The target was a hydrogenase maturation protease from an unclassified Massilia, possibly a single domain of it.

Target sequence: MPARSIVLCAGLGTERDDLLTELLVRALREADIDARSTVVGAEQESPGPDAADLISTVFITYPVEATLAQWVEAAKDLHARLPNVLLVTIRLPFGEASVSQTLVQEHVDMVLRSFEESLAFVAPERTAQAA

Starting 81-residue minibinder: NKLKVLLEILKEFLELFEFPFITRPIFEWIKEVFEEEYPESDLGEELDFYIEQFQNGEITLDELIEKLEDLFDRAEEEKRQ

This is the structural model for those sequences.
Amino acid sequence: MPARSIVLCAGLGTERDDLLTELLVRALREADIDARSTVVGAEQESPGPDAADLISTVFITYPVEATLAQWVEAAKDLHARLPNVLLVTIRLPFGEASVSQTLVQEHVDMVLRSFEESLAFVAPERTAQAA
Amino acid sequence: NKLKVLLEILKEFLELFEFPFITRPIFEWIKEVFEEEYPESDLGEELDFYIEQFQNGEITLDELIEKLEDLFDRAEEEKRQ
């Protein structure tokens, strides 16, 4: 069983989207998940290709400030660079709701509706135990 | 302003649902950003007090948001002096 314990949280490069991404990282870290942040398309301080093998899940927040086109481009870039991860987006209920679920699902492997669901996704035994 | 955006995010999360998973991390983050932006301000104690008042049920979310917005404006005015 591979020791792929890193959860990557990818920001879109805008102020609000990046703050939501960092908030998710902070919340997951409080739950003892090895969560890390990056910004797609910016100068990255990635630990290199060896760390990429340890990433099992990438969360990309559905845009609250960035455009859908920027989100689509980011999703494609993440899949190209990390082809073996599960790419998951989180559509918060207070965000943009104007785009169909079908369009969003064309670009990611899973759609979640809350930050709490992200914990259940990466550590289901902890969420079941805490409930 | 990063603090104002964090406050908007807090309001959006808490107005729709209480999210215990997110509530503590966002308050801690607001405190960290305040200390980074205004390291010489005495208003950090007032920040802590308002957050505590909210957590104890002594003020509403709307009251907390108003108090923090005023606090951030006062901190920025101090810095400009």
């Amino acid at each position: 069983m591979p020791a792929r314990s890193i959860v990557l949280c990818a920001g879109l490069g805008t102020e609000r989207d990046d703050l939501l991404t960092e908030l998710l990282v902070r919340a997951l870290r409080e739950a003892d998940i090895d969560a890390r942040s990056t910004v797609v398309g910016a100068e990255q301080e990635s630990p290199g290709p060896d760390a990429a093998d340890l990433i099992s899940t990438v969360f990309i927040t559905y845009p609250v400030e960035a455009t859908l086109a920027q989100w689509v481009e980011a999703a494609k870039d993440l899949h190209a660079r990390l082809p073996n991860v599960l790419l998951v987006t989180i559509r918060l209920p207070f965000g943009e709701a104007s785009v169909s679920q079908t369009l969003v699902q064309e670009h990611v492997d899973m759609v979640l509706r809350s930050f709490e669901e992200s914990l259940a996704f990466v550590a289901p035994e902890r969420t079941a135990q805490a409930a | 302003n990063k603090l104002k955006v964090l406050l908007e995010i807090l309001k959006e999360f808490l107005e729709l649902f209480e999210f215990p998973f997110i509530t503590r991390p966002i308050f801690e983050w607001i405190k960290e950003v305040f200390e980074e932006e205004y390291p010489e301000s005495d208003l950090g104690e007032e920040l802590d007090f308002y957050i505590e008042q909210f957590q104890n049920g002594e003020i509403t979310l709307d009251e907390l948001i108003e108090k923090l917005e005023d606090l951030f404006d006062r901190a920025e005015e101090e810095k400009r002096q």

All structures and binding effects here are computed estimates that only experiments could confirm.

## Round 1: F21->V

The swap F21->V, in the binder's second helix, was predicted to leave binding about the same. The phenylalanine had spread across target A27, L28, F115, E116 and L119, whereas valine reached only F115 and E116. New contacts elsewhere, from binder F13 to target L23 and binder E18 to target S114, may have offset the smaller footprint. The starting design remained the best so far.

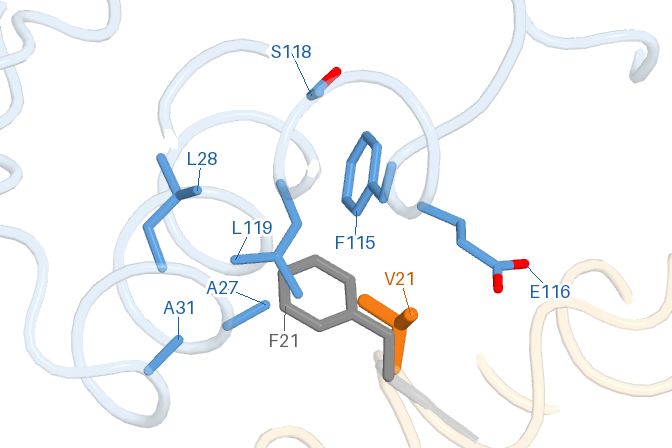
F21->V near target A27, L28, F115, E116 and L119, with the old side chain in gray, the new one in orange and target residues in blue. In every panel, a dashed line is a polar contact in that particular model; the text counts only contacts that most of the models share.

## Round 2: L6->I

In the first helix, L6->I was expected neither to help nor to hurt. Leucine had only grazed target L19, and isoleucine settled against it. Binder F13 also reached target L23, while binder F21 lost target L28. This exchange of similar nonpolar contacts apparently brought no net gain, and L6 stayed.

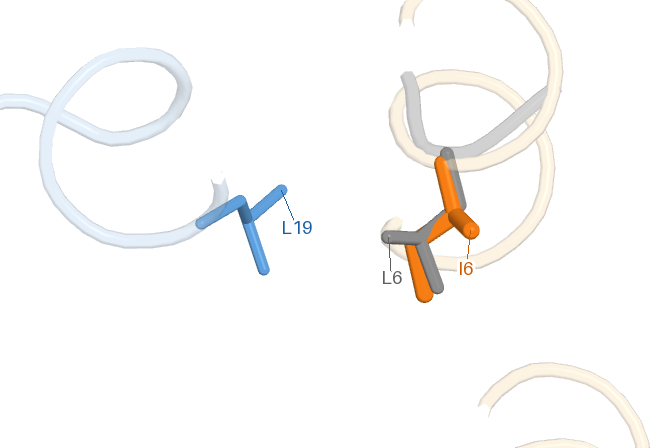
L6->I beside target L19.

## Round 3: I22->K

I22->K was predicted to diminish binding sharply. In the second helix, isoleucine had rested against target L23 and F115, both hydrophobic. With lysine, the binder could not be placed reliably on the target, so its new contacts were unknown. A likely reason was the cost of burying a charged group against a nonpolar surface. The swap was dropped.

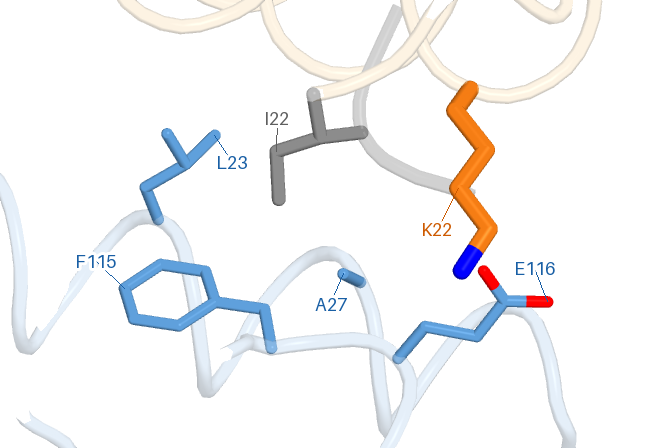
I22->K, with the variant laid onto the earlier design's pose, near target L23, A27, F115 and E116.

## Round 4: R24->M

Replacing a second-helix arginine through R24->M made little difference to predicted binding. Its salt bridge to target E30 disappeared, methionine found no lasting partner, and binder P25 also lost touch with E30. The bridge therefore seemed to contribute little, as can happen when water competes for both charges. R24 was retained.

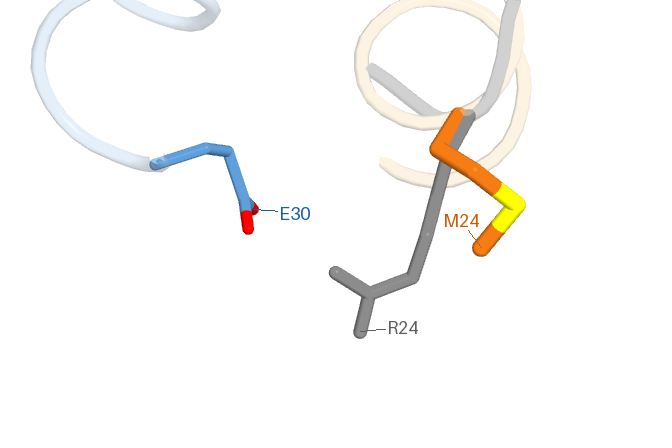
R24->M near target E30.

## Round 5: E8->L

The first-helix swap E8->L was expected to hurt binding. Glutamate had formed a salt bridge with target R16, which leucine merely brushed. Binder K2 also lost target L19 and binder I9 lost target L20, although binder F17 reached target L92. The charge pair may have helped hold this part of the helix against the target. The design kept E8.

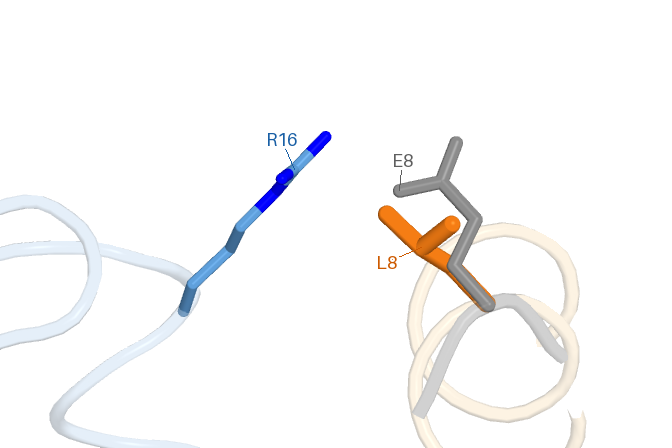
E8->L beside target R16.

## Round 6: F21->L

With F21->L, predicted binding was essentially unchanged. Leucine preserved the ring's contacts with target A27, F115, E116 and L119, giving up only L28, and binder F19 came against target P93. An aliphatic side chain could evidently stand in for the aromatic one here, but it offered no advantage and was not carried forward.

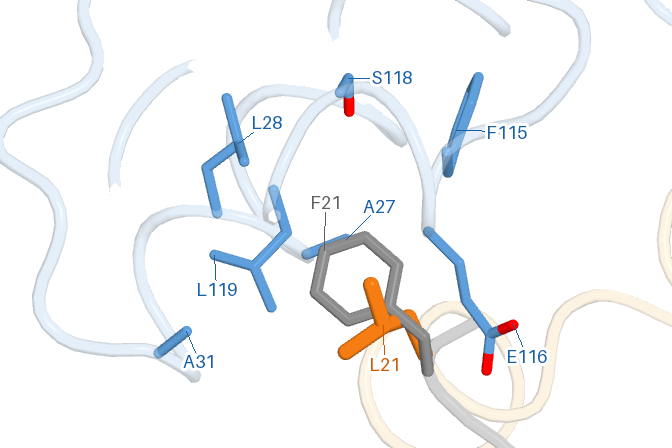
F21->L near target A27, L28, F115, E116 and L119.

## Round 7: R24->V

No appreciable change in binding was expected from R24->V. Like methionine, valine gave up the salt bridge to target E30 and made no persistent contact of its own, while binder F13 picked up target L23. These two differently shaped replacements suggested that the charge at position 24 was dispensable. The starting design was still the best so far.

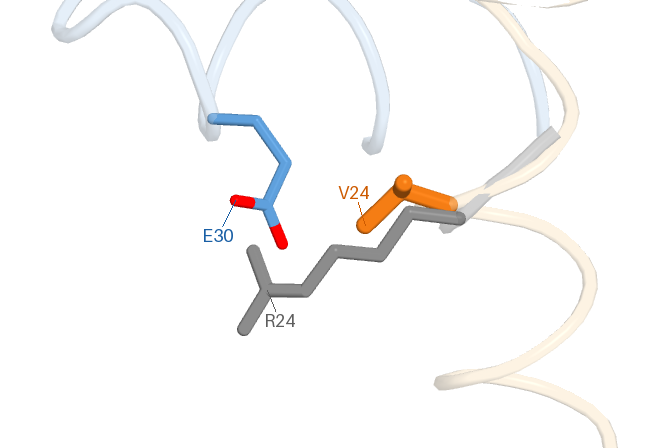
R24->V near target E30.

## Round 8: L6->F and F21->L

Together, L6->F and F21->L were predicted to diminish binding. Binder F6 pressed against target L19, which leucine had hardly reached, and binder L21 held target F115, E116 and L119 without A27 or L28. Binder K2 and V5 lost target L19, and the bridge from binder E8 to target R16 broke, although binder I9 now met R16.

Since F21->L alone had been neutral, the bulky ring at position 6 was the likelier cause, perhaps by displacing its neighbours in the first helix. Neither swap was kept.

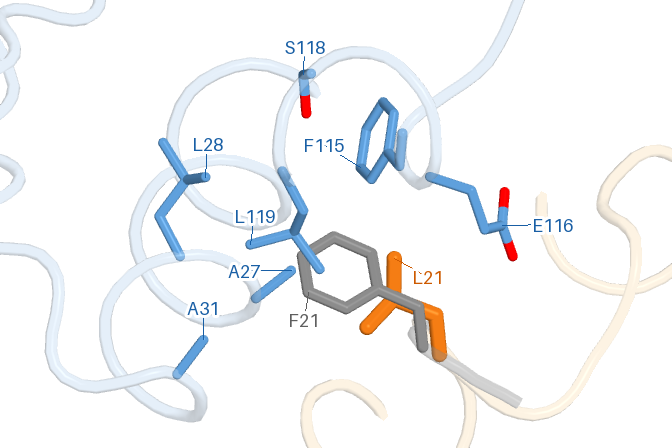
F21->L, one of the paired swaps, near target A27, L28, F115, E116 and L119.

## Round 9: F21->E

F21->E was expected to hurt binding. The ring's packing across target A27, L28, F115, E116 and L119 was gone, and the new carboxylate lay close to the negative charge of E116. Repulsion and the loss of nonpolar cover probably both mattered, outweighing a new contact between binder F13 and target L23. F21 stayed.

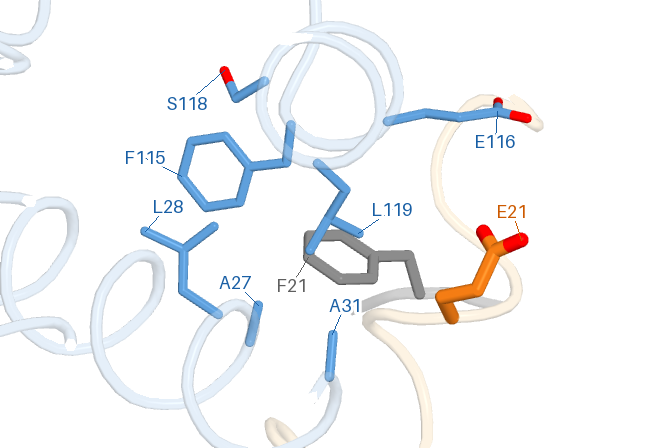
F21->E near target A27, L28, F115, E116 and L119.

## Round 10: E28->S

In the second helix, E28->S was predicted to boost binding. Glutamate had made no consistent contact with the target, and serine only skimmed target E30, while binder F13 gained target L23. That F13 contact had also appeared in neutral and unfavorable variants, so it was a poor explanation. Removing a negative charge near E30 may instead have eased repulsion. This became the best design so far, and S28 was carried forward.

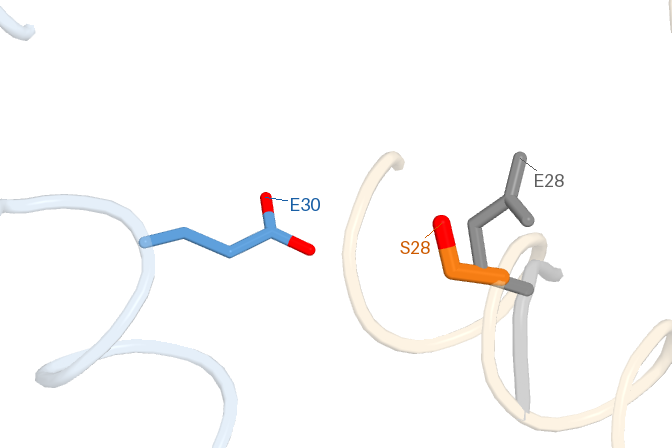
E28->S near target E30.

## Round 11: L16->K and F21->R

The pair L16->K and F21->R was expected to hurt binding severely. Binder L16, in the first helix, had lain against target loop residues P93 and F94, but lysine scarcely reached F94. Binder R21 contacted target E116 and formed a salt bridge with it, abandoning A27, L28, F115 and L119. Binder F17 gained target F94.

The new charge pair apparently could not repay the lost hydrophobic packing, though the damage could not be divided between the swaps. Both were discarded.

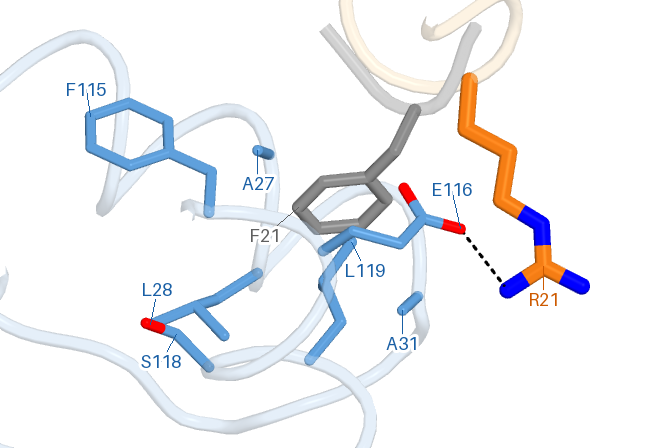
F21->R, one of the paired swaps, near target A27, L28, F115, E116 and L119.

## Round 12: F13->L

Predicted binding held roughly steady after F13->L. This first-helix ring had touched target L20, L23, L92, F94 and F115, and leucine retained only F115. The contacts did not explain why so broad a loss cost so little. The best design so far kept F13.

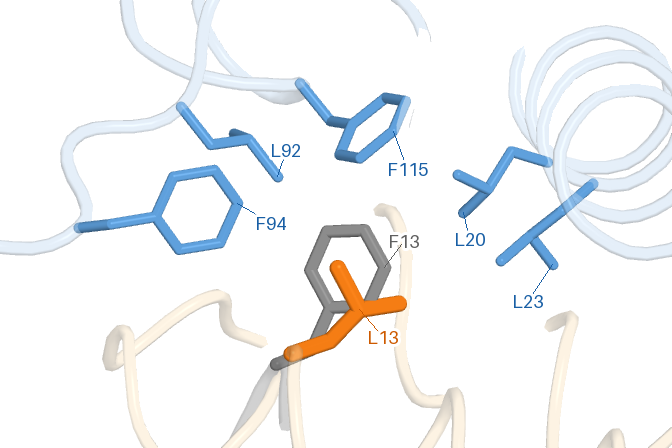
F13->L among target L20, L23, L92, F94 and F115.

## Round 13: I26->L

The swap I26->L was expected to help binding. Both side chains sat against target L23 from the second helix, and the only new contact joined binder loop residue F19 to target E116. Leucine branches farther from the backbone and generally suits helices better than isoleucine, so it may have improved the local fit, though the contacts alone did not settle this. With S28 and L26, the variant became the best design so far.

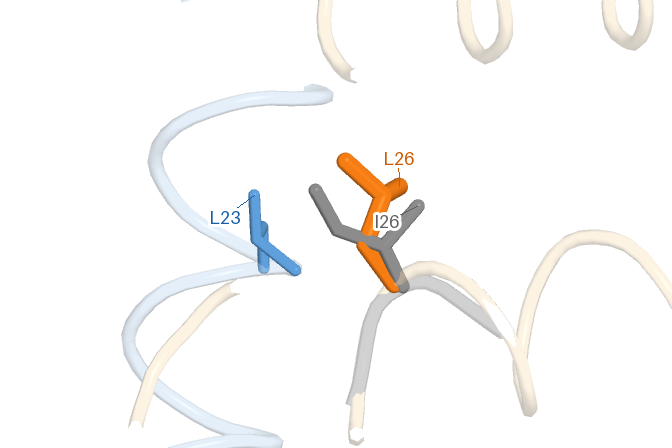
I26->L beside target L23.

## Round 14: W29->L

W29->L was predicted neither to boost nor to diminish binding. From the second helix, tryptophan had spanned target L19, E22, L23 and R26. Leucine kept E22 and R26 but missed both target leucines, and binder F19 lost target E116. The large ring seemed replaceable, possibly because other binder residues also covered those leucines. Without a gain, W29 stayed.

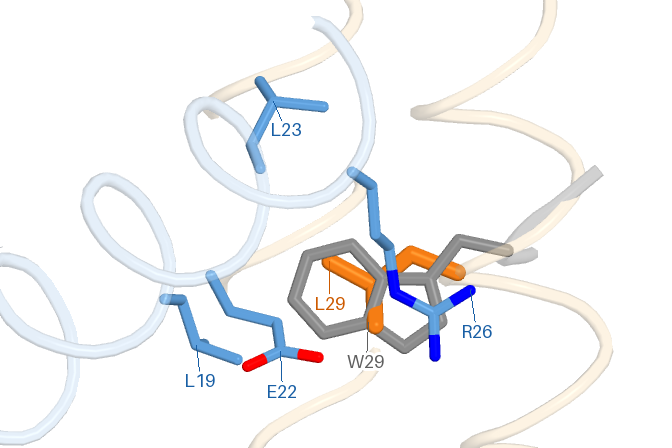
W29->L near target L19, E22, L23 and R26.

## Round 15: E8->R and E32->R

A large drop in binding was predicted for E8->R combined with E32->R. Binder E8 had formed a salt bridge with target R16, and binder E32, in the second helix, another with target R26. Each swap now put an arginine next to an arginine. Binder E12 also lost target F94, and binder F13 lost target F115.

Turning attraction into repulsion on both helices plausibly loosened the wider interface, although neither reversal was tested alone. Both glutamates were retained.

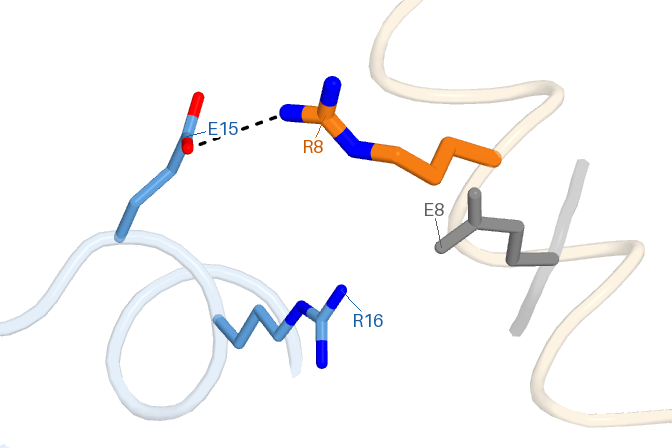
E8->R, one of the paired swaps, near target E15 and R16.

## Round 16: F21->I

F21->I was expected to hurt binding. Isoleucine maintained contact with target F115, E116 and L119 but fell short of A27 and L28. Lost coverage alone could not explain this, since valine had covered less without a penalty. The exact shape may have mattered, or the S28 and L26 now present. The swap was not adopted.

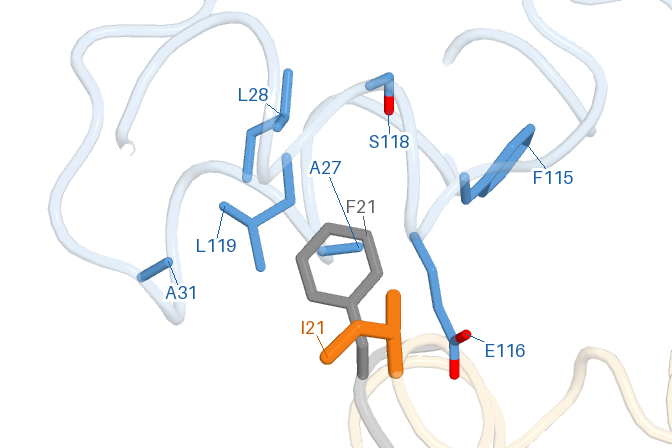
F21->I near target A27, L28, F115, E116 and L119.

## Round 17: E8->F and R24->Y

Introducing E8->F with R24->Y was predicted to diminish binding. Binder F8 lay against target R16 in place of the salt bridge, and binder Y24 made no stable contact where arginine had paired with target E30. Binder V5 gained target E15, but binder F13 lost target L23 and F115, and binder L16 lost target F94.

Earlier single swaps had been tolerated at position 24 but not at position 8, which pointed to the loss of E8 without excluding a cost from tyrosine. Neither swap went forward.

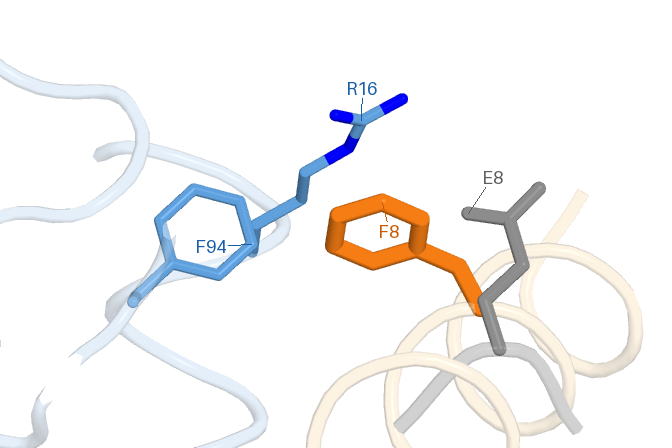
E8->F, one of the paired swaps, near target R16 and F94.

## Round 18: V5->I and F19->S

V5->I and F19->S together were expected to help binding. In the first helix, valine had been touching only target L19, and the longer isoleucine also reached E15 and R16. In the binder's loop, serine formed a hydrogen bond with target E116, where phenylalanine had simply leaned against it.

An extra carbon could extend the packing, and a hydroxyl suits a carboxylate better than a nonpolar ring does, but their separate contributions were unknown. Both swaps joined S28 and L26 in the new best design so far.

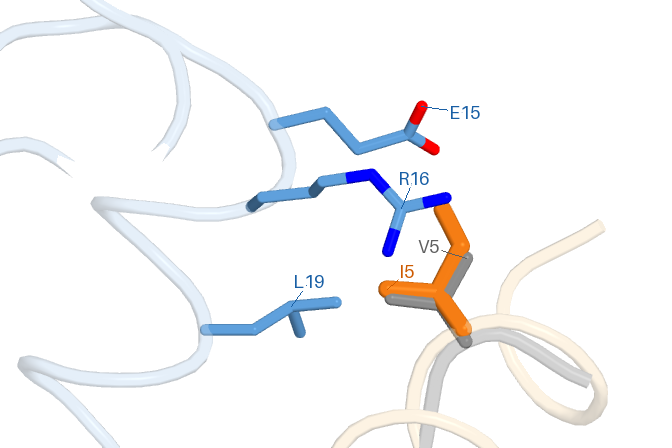
V5->I, one of the paired swaps, near target E15, R16 and L19.

## Round 19: K2->R

Near the start of the first helix, K2->R left expected binding about where it was. Lysine and arginine both rested against target L19, presumably through their nonpolar stems, and the charge was unchanged. K2 was retained.

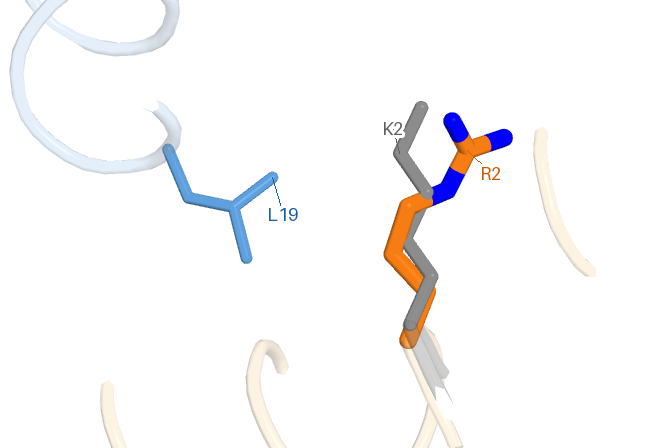
K2->R beside target L19.

## The final design and what the target favored

The best design overall came from round 18 and carried V5->I, F19->S, I26->L and E28->S. It was predicted to bind far better than the starting design, with a confidently modelled interface.

Final sequence: NKLKILLEILKEFLELFESPFITRPLFSWIKEVFEEEYPESDLGEELDFYIEQFQNGEITLDELIEKLEDLFDRAEEEKRQ

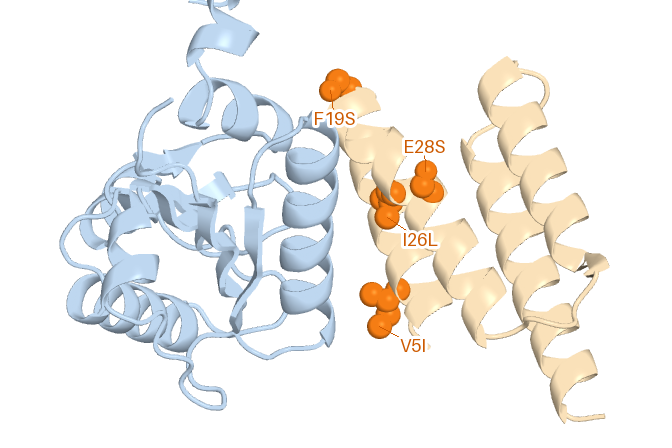
The whole final complex, with the target in pale blue, the binder in pale orange and the side chains that differ from the start as orange spheres.

The predictions favored nonpolar cover over the target's hydrophobic surface. Binder I22 and L26 met target L23, with I22 also against F115, while binder F13 and L16 covered the loop around target F94, and binder I5, L6 and I9 lay along target L19 and L20. Position 22 appeared to need a nonpolar side chain, and leucine was preferred to isoleucine at 26. At 21, facing target F115 and L119, phenylalanine was unbeaten: leucine and valine were tolerated, but isoleucine and glutamate were not. Leucine could also replace F13 or W29 without clear gain or loss.

Around this surface, the predictions favored an acidic residue at binder position 8 opposite target R16 and, on evidence from a paired swap only, at 32 opposite target R26. Serine was preferred to glutamate at 28, near target E30, whereas the bridge from binder R24 to E30 was optional. A serine at 19, hydrogen bonded to target E116, was favored in combination with isoleucine at 5.

The predictions argued against charges in the hydrophobic contacts at binder positions 21 and 22, and possibly 16, against like charges facing target R16, R26 or E116, and probably against a bulky ring at binder position 6.